The binder covers a largely hydrophobic surface of a MarR family DNA-binding transcriptional regulator from Bacillales. That surface is made of helices and the loops near either end of the target chain, with charged side chains among the nonpolar ones.

Target sequence: MRTPRGSRIARNQRLQEGAKPMAKERLPKPIYEQLAYFRYQIRKFIRFSEEAARSKGLTPQYHQLMLSIMGFPGREHATPKELAERLQITPNSCIELIQRCEELDLVQRFPNPNDRRSIFIRLTDAAKEILEELSEIHMEELKRAGLLEFKDYSHLDSNEA

The starting design is a 63-residue minibinder, two helices joined by a loop: SKEEEKRRKIKALYSELMSARNKIAAILLSGEARTPDGERRIDEYLDEAERLLIAIVRVANSS

Predicted structure:
């Protein structure tokens, strides 16, 4: 599955994980080629994404927070508690992340008119523009590189005469 | 029918494959691919896709 060359962790994991499902059959060459190509293209995409986000001053955490706010179900704002849950991070980590983004003018707080003890977090207009540009850049690159396409092995569907 | 059962199995496997692809795409679009945890999750979904593709070919070539 993985090459055992050059990794002691992989050797120990083999002992703990037991036999792999491929023990009886080898991977067909075209499937192996497609999987290797996908891994290569994903590495290239990650490098592309790193450059695009870095040119806009964003870390992965800032981008993920922005997407969680913009994509929050039913609205474009959320409380810190709601964001911590969606991000699967601790409340303290989420509050720190929000503060860093606020200092960069990426988010802003506003009072919940129905509950004075809670605060809503929303994107600034500047952050919305950055997020849309990055999302468009990422989507165009996914399409250009073909990362969302697996080859169609459904020739069995045609065998259903 | 045996051919209908085979076709059903393959369609179910392709459905799982599309789910793994969508999870990879979401990690790429979110920016999480730039983190060690995101890279690990992508590798796990690619391993899942590998298993599913092998299963599809195995069912497709069964007599």
């Amino acid at each position: 599955m993985r090459t055992p060359r050059g990794s002691r962790i992989a050797r120990n994991q083999r002992l703990q994980e037991g036999a792999k499902p491929m023990a009886k059959e080898r991977l067909p060459k075209p499937i192996y080629e497609q999987l290797a190509y996908f891994r290569y293209q994903i590495r290239k995409f990650i490098r592309f994404s790193e450059e695009a986000a870095r040119s806009k001053g964003l870390t992965p955490q800032y981008h993920q927070l922005m997407l969680s706010i913009m994509g929050f179900p039913g609205r474009e704002h959320a409380t810190p508690k709601e964001l911590a849950e969606r991000l699967q991070i601790t409340p303290n980590s989420c509050i720190e992340l929000i503060q860093r983004c606020e200092e960069l003018d990426l988010v802003q707080r506003f009072p919940n008119p129905n509950d004075r003890r809670s605060i809503f977090i929303r994107l600034t207009d500047a952050a919305k523009e950055i997020l849309e540009e990055l999302s468009e850049i990422h989507m165009e690159e996914l399409k250009r590189a073909g990362l969302l396409e697996f080859k169609d092995y459904s020739h069995l569907d045609s065998n259903e005469a | 029918s045996k051919e209908e059962e085979k076709r059903r199995k393959i369609k179910a496997l392709y459905s799982e494959l599309m789910s793994a692809r969508n999870k990879i795409a979401a990690i790429l679009l979110s920016g999480e691919a730039r983190t060690p945890d995101g890279e690990r999750r992508i590798d796990e979904y690619l391993d899942e896709a590998e298993r599913l593709l092998i299963a599809i070919v195995r069912v497709a070539n069964s007599s």

The binder's first helix lies against target F45, L142 and F150, while its second covers target L35 and I42 and forms salt bridges with R39 and E25. Each mutant is compared with the incumbent, the best design so far. All structures and outcomes here come from computer prediction, and none is measured.

## Alanine at 7

What follows from changing R to A at position 7? No real difference is expected. This site lies early in the binder's first helix, and neither side chain keeps hold of the target, so removing the charge apparently costs nothing. The starting design remains the incumbent.

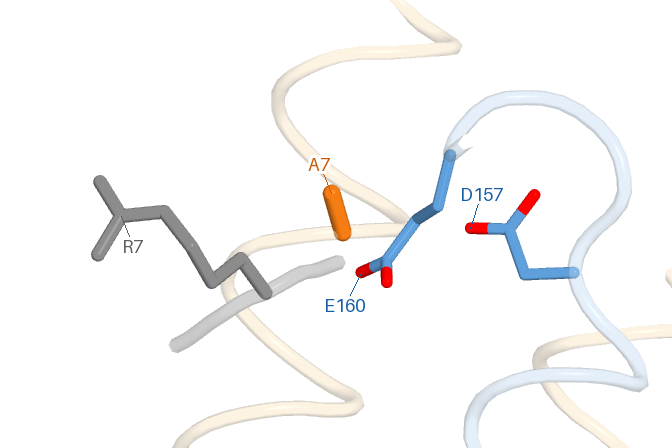
R to A at position 7, with the old side chain in gray, the new one in orange and target D157 and E160 in blue. Throughout, dashed lines are the polar contacts of just the one model drawn; some don't hold up in repeat predictions, and the text doesn't count them.

## Phenylalanine at 28

How does L to F at position 28 fare? It is expected to hurt badly. Near the end of the first helix, binder L28 rests against target F45 and L142; with phenylalanine, the binder cannot be placed reliably. The ring is just as nonpolar but larger and stiffer, so the likely trouble is space. Leucine stays.

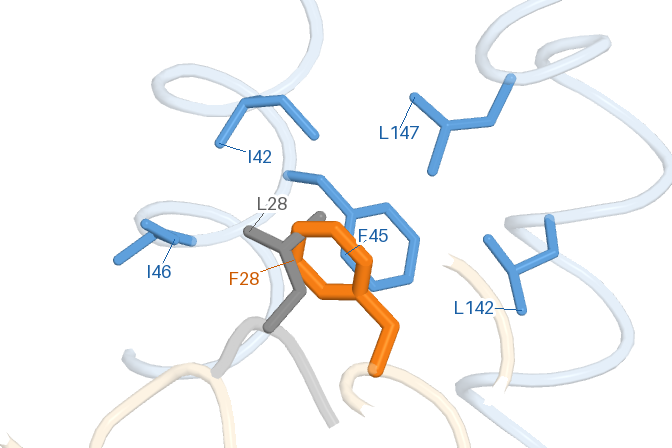
L to F at position 28, with target I42, F45, I46, L142 and L147.

## Methionine at 7

And R to M at position 7? The expected effect is negligible. Methionine finds no lasting partner on the target. Some contacts elsewhere rearrange, with binder Y14 gaining a hydrogen bond to target D152 and losing its packing against Y153, but to no net benefit. Charged, small and nonpolar residues all seem acceptable here, and arginine is retained.

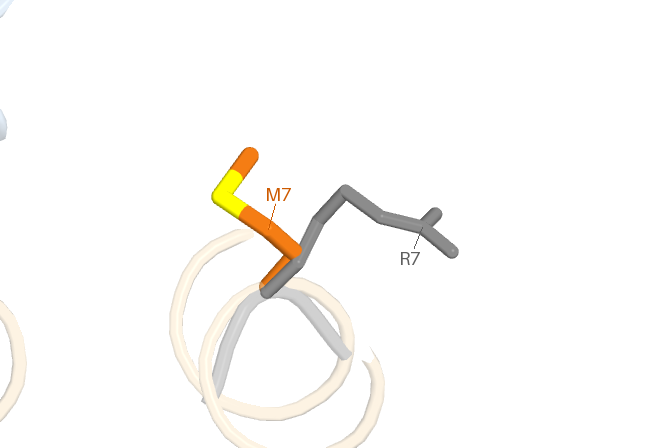
R to M at position 7, with the old binder laid onto the new pose and no target residue near enough to draw.

## Tyrosine at 32

What does E to Y at position 32 do? It is expected neither to help nor to hurt. The glutamate in the binder's loop has no regular partner, and tyrosine only grazes target Q64. Binder L28 gains target I42, while binder L29 loses its backbone hydrogen bond to target H138. A large ring probably offers little unless it is buried, and the change is not adopted.

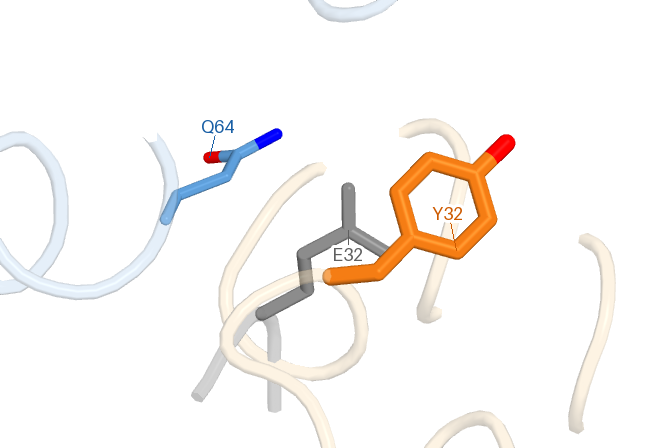
E to Y at position 32, beside target Q64.

## Asparagine at 34

Does R to N at position 34 matter? The mutant is expected to do about as well as the incumbent. In the binder's loop, R34 lies against target S49 and E50. Asparagine instead hydrogen-bonds to S49 and, through a backbone bond, to Q64, and the binder shifts. One set of polar partners appears to stand in for another, so arginine stays.

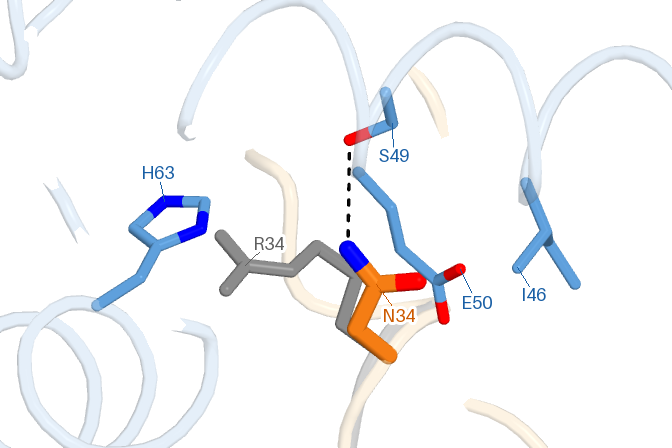
R to N at position 34, with the old binder laid onto the new pose near target I46, S49, E50 and H63.

## Asparagine at 58

What about R to N at position 58? Little is expected to change. Binder R58, late in the second helix, forms a salt bridge with target E25, and asparagine puts nothing in its place. Ion pairs at an interface's edge compete with water, which may be why this one is dispensable. The incumbent stands.

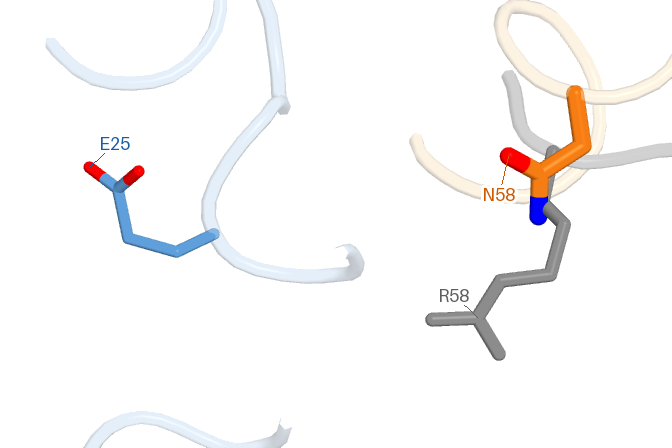
R to N at position 58, with target E25.

## Aspartate at 31

What comes of G to D at position 31? This change is expected to help. The loop glycine makes no lasting contact, whereas aspartate sits against target L67 and S68, hydrogen-bonds to S68 and forms a salt bridge with R86. A short acidic side chain plausibly suits this pairing of a hydroxyl and a positive charge.

The binder also shifts. Its L28 gains target I42 and I46, and its R21 hydrogen-bonds to the backbone of target L147, although the bond from binder L29 to target H138 is among the contacts lost. The new seating may share the credit. This mutant becomes the incumbent.

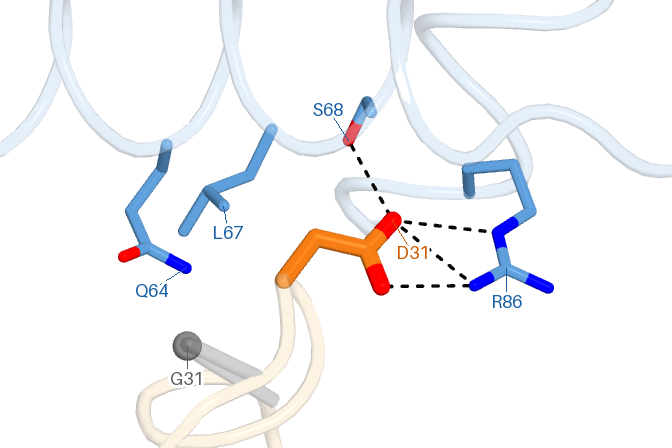
G to D at position 31, with the old binder laid onto the new pose beside target Q64, L67, S68 and R86.

## Phenylalanine at 29

Where does L to F at position 29 lead? It is expected to hurt severely. At the end of the first helix, both side chains touch target H138, M139 and L142. Further along, however, binder Y14 loses its hydrogen bonds to the target backbone at K151 and Y153, and binder R21 loses its bond to L147. The bulkier ring may displace the helix while keeping the same neighbours. Leucine is kept.

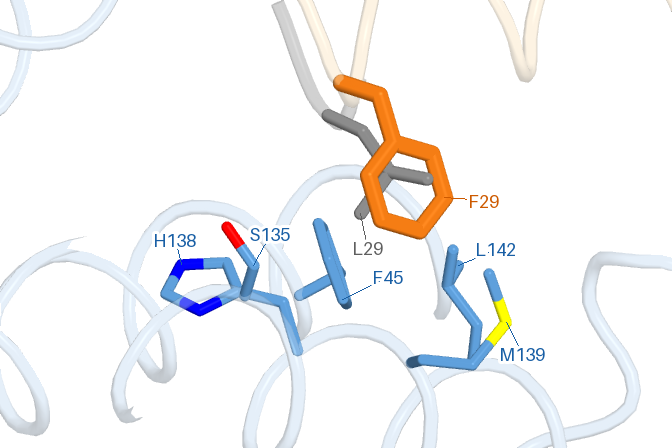
L to F at position 29, among target F45, S135, H138, M139 and L142.

## Proline at 42

What happens with P in place of I at position 42? The change is expected to hurt greatly. Binder I42 only brushes the target's own I42, yet the mutant has no dependable placement. Proline lacks the amide hydrogen that a helix needs, so distortion of the second helix is a likelier cause than the lost contact. The change is dropped.

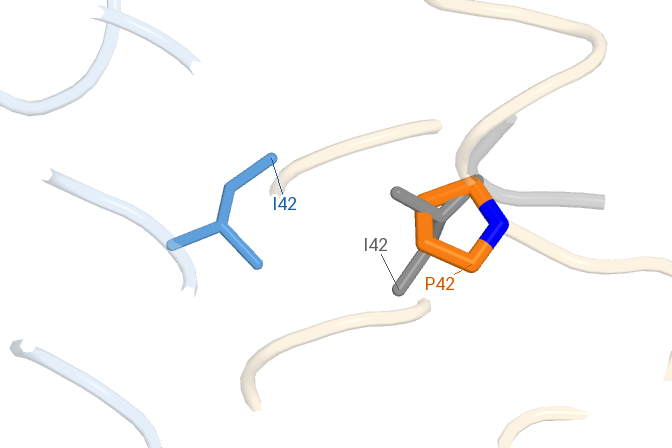
I to P at binder position 42, with the mutant laid onto the earlier pose beside target I42.

## Isoleucine at 50

How does E to I at position 50 turn out? It is expected to hurt. From the second helix, binder E50 lies against target L27 and L35, while isoleucine touches only L35. Nonpolar neighbours do not guarantee that a nonpolar residue fits: glutamate's longer, flexible chain may reach where branched isoleucine cannot. Glutamate stays.

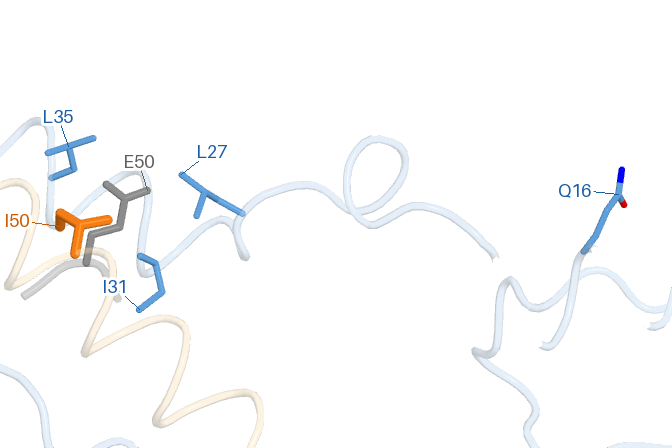
E to I at position 50, with target Q16, L27, I31 and L35.

## Alanine at 37

What is the effect of D to A at position 37? Essentially none is expected. Near the start of the second helix, binder D37 hydrogen-bonds to target Q88. Alanine loses that attachment, and binder T35 and P36 also let go of the patch around target L87 and Q88. These contacts therefore seem to contribute little, though the incumbent keeps its aspartate.

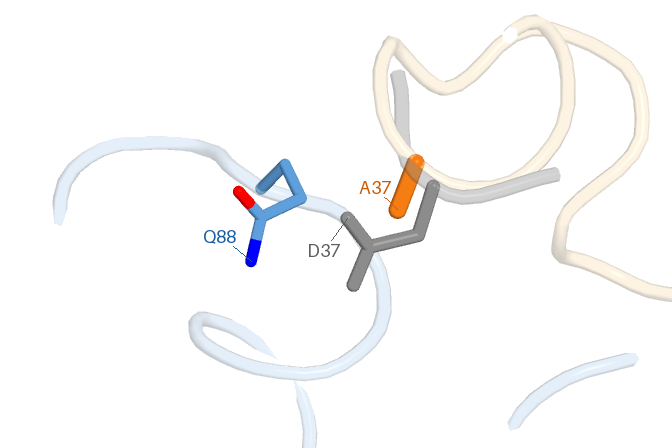
D to A at position 37, beside target Q88.

## Leucine at 21

And R to L at position 21? That is expected to hurt a great deal. In the first helix, binder R21 lies along target L148 and F150 and hydrogen-bonds to the backbone of L147. With leucine, the arrangement of the complex becomes uncertain. Arginine probably fits because it combines a long nonpolar stem with a polar tip, and leucine has neither the reach nor the tip. R21 remains.

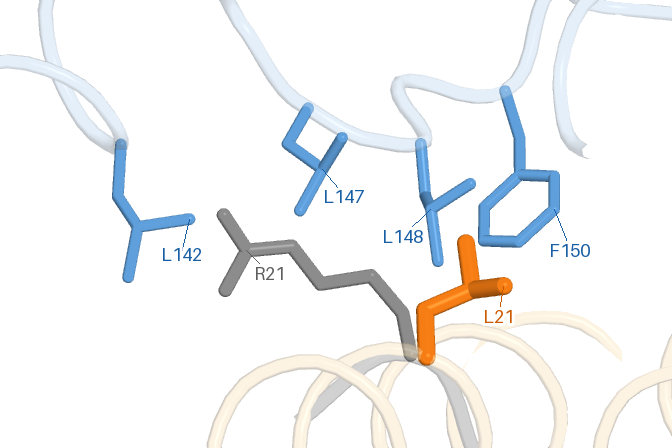
R to L at position 21, with the mutant laid onto the earlier pose near target L142, L147, L148 and F150.

## Threonine at 30

What does S to T at position 30 bring? It is expected to hurt sharply. Binder S30, at the start of the loop, makes only glancing contact with target Q64 and L67, yet threonine leaves the binder without a clear placement. The contacts do not explain this; perhaps the branched side chain disturbs the turn leading to D31. Serine is retained.

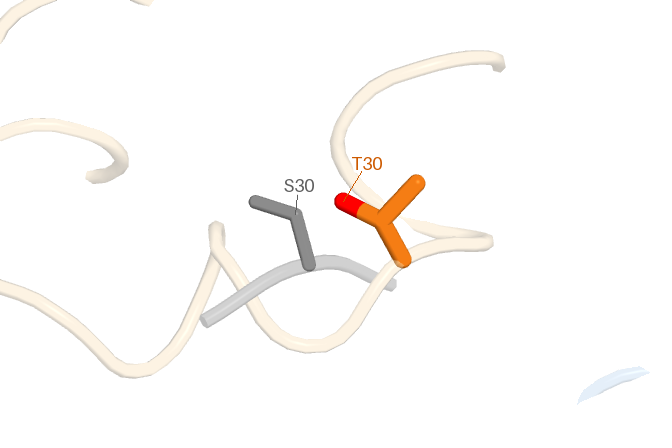
S to T at position 30, with no target residue close enough to draw.

## Glutamine at 24

How does the binder take I to Q at position 24? The change is expected to hurt substantially. Binder I24, in the first helix, nestles against target I42 and L148, and the mutant cannot be docked with any certainty. An amide there would likely give up water without finding hydrogen-bond partners. Isoleucine stays.

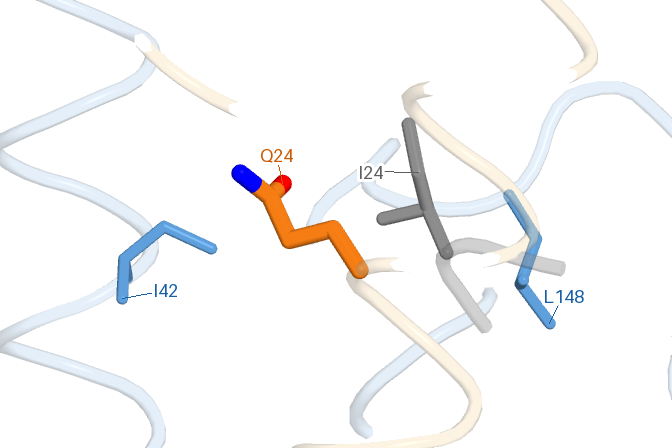
I to Q at position 24, with target I42 and L148.

## Valine at 56

What follows from I to V at position 56? It is expected to help. Late in the second helix, binder I56 touches target Y153; valine keeps that contact and adds S154. Losing a methylene group may let this target loop settle closer while preserving a branched nonpolar surface. The mutant, carrying both D31 and V56, becomes the incumbent.

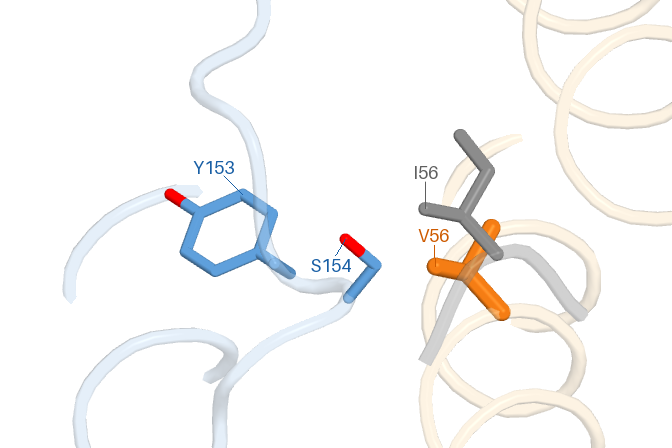
I to V at position 56, beside target Y153 and S154.

## Phenylalanine at 46

What about L to F at position 46? This is expected to hurt. Midway along the second helix, binder L46 meets target F38, R39 and I42. Phenylalanine keeps F38 and R39 but trades I42 for L35, and binder V57 gains target I31. The ring seems to match this helical surface less well despite its new partner, so leucine remains.

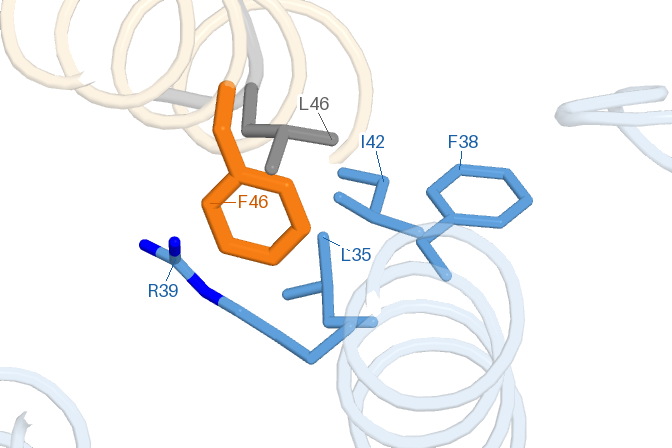
L to F at position 46, with target L35, F38, R39 and I42.

## Methionine at 31

What does D to M at position 31 do? It is expected to hurt. Methionine touches target H63, L67 and H138 but gives up aspartate's hydrogen bond to S68 and salt bridge with R86. Binder R34 also loses its salt bridge with target E50. Since aspartate outdoes both glycine and methionine, its polar pairing probably matters more than simply filling space. D31 is kept.

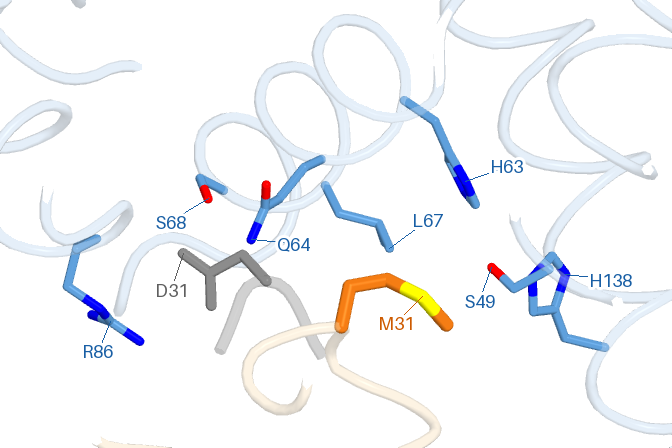
D to M at position 31, with target residues including H63, L67, S68, R86 and H138.

## Proline at 55

How does A to P at position 55 fare? It is expected to hurt heavily. Binder A55 has no lasting contact with the target, yet the mutant yields no trustworthy complex. Proline probably bends or breaks the second helix between binder L53 and V57, which both touch the target. Alanine stays.

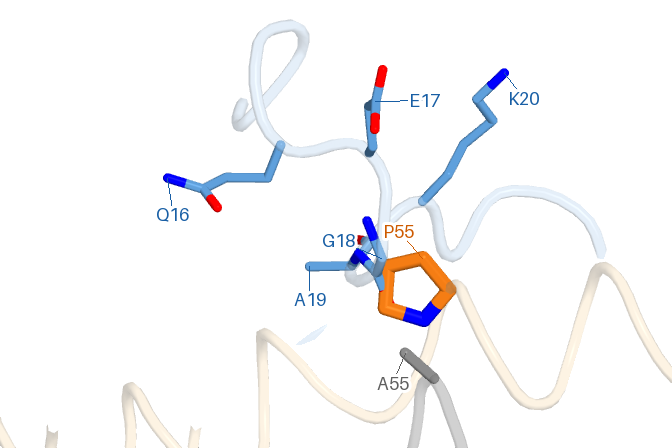
A to P at position 55, with the mutant laid onto the earlier pose near target residues Q16 to K20.

## The resulting design

The best design carries two changes, G to D at position 31 and I to V at position 56. Its modelled interface is confident, and it is predicted to be far better than the start.

Final sequence: SKEEEKRRKIKALYSELMSARNKIAAILLSDEARTPDGERRIDEYLDEAERLLIAVVRVANSS

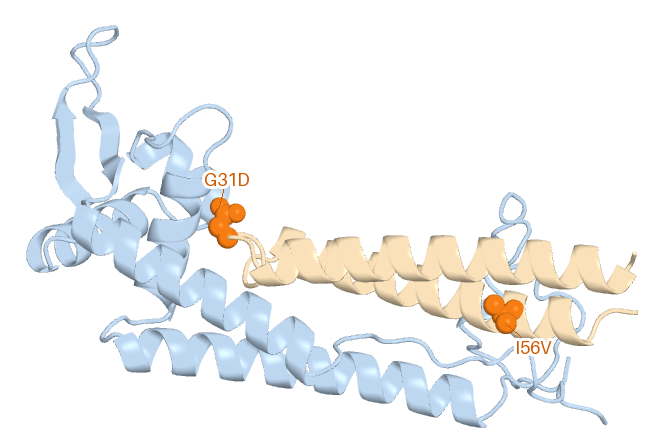
The whole final complex, with the target in pale blue, the binder in pale orange and the changed side chains as orange spheres.

What does this target want from a binder? The predictions favor aliphatic side chains of the right size on its helices: binder I24 against target L148, L28 against I42, F45 and I46, L29 against H138, M139 and L142, and L46 against F38, R39 and I42. Beside target Y153 and S154, they favor valine over isoleucine at binder position 56.

They also favor well-placed polar groups: a short acid at binder position 31 for target S68 and R86, and arginine at 21 to lie along F150 and reach the L147 backbone. Binder S30 and E50 are best retained, while positions 7, 32, 34, 37 and 58 tolerate the changes tried.

The predictions argue against phenylalanine at binder positions 28, 29 and 46, a polar residue at 24, the nonpolar replacements tried at 21, 31 and 50, and proline within the second helix, even where the original residue hardly meets the target.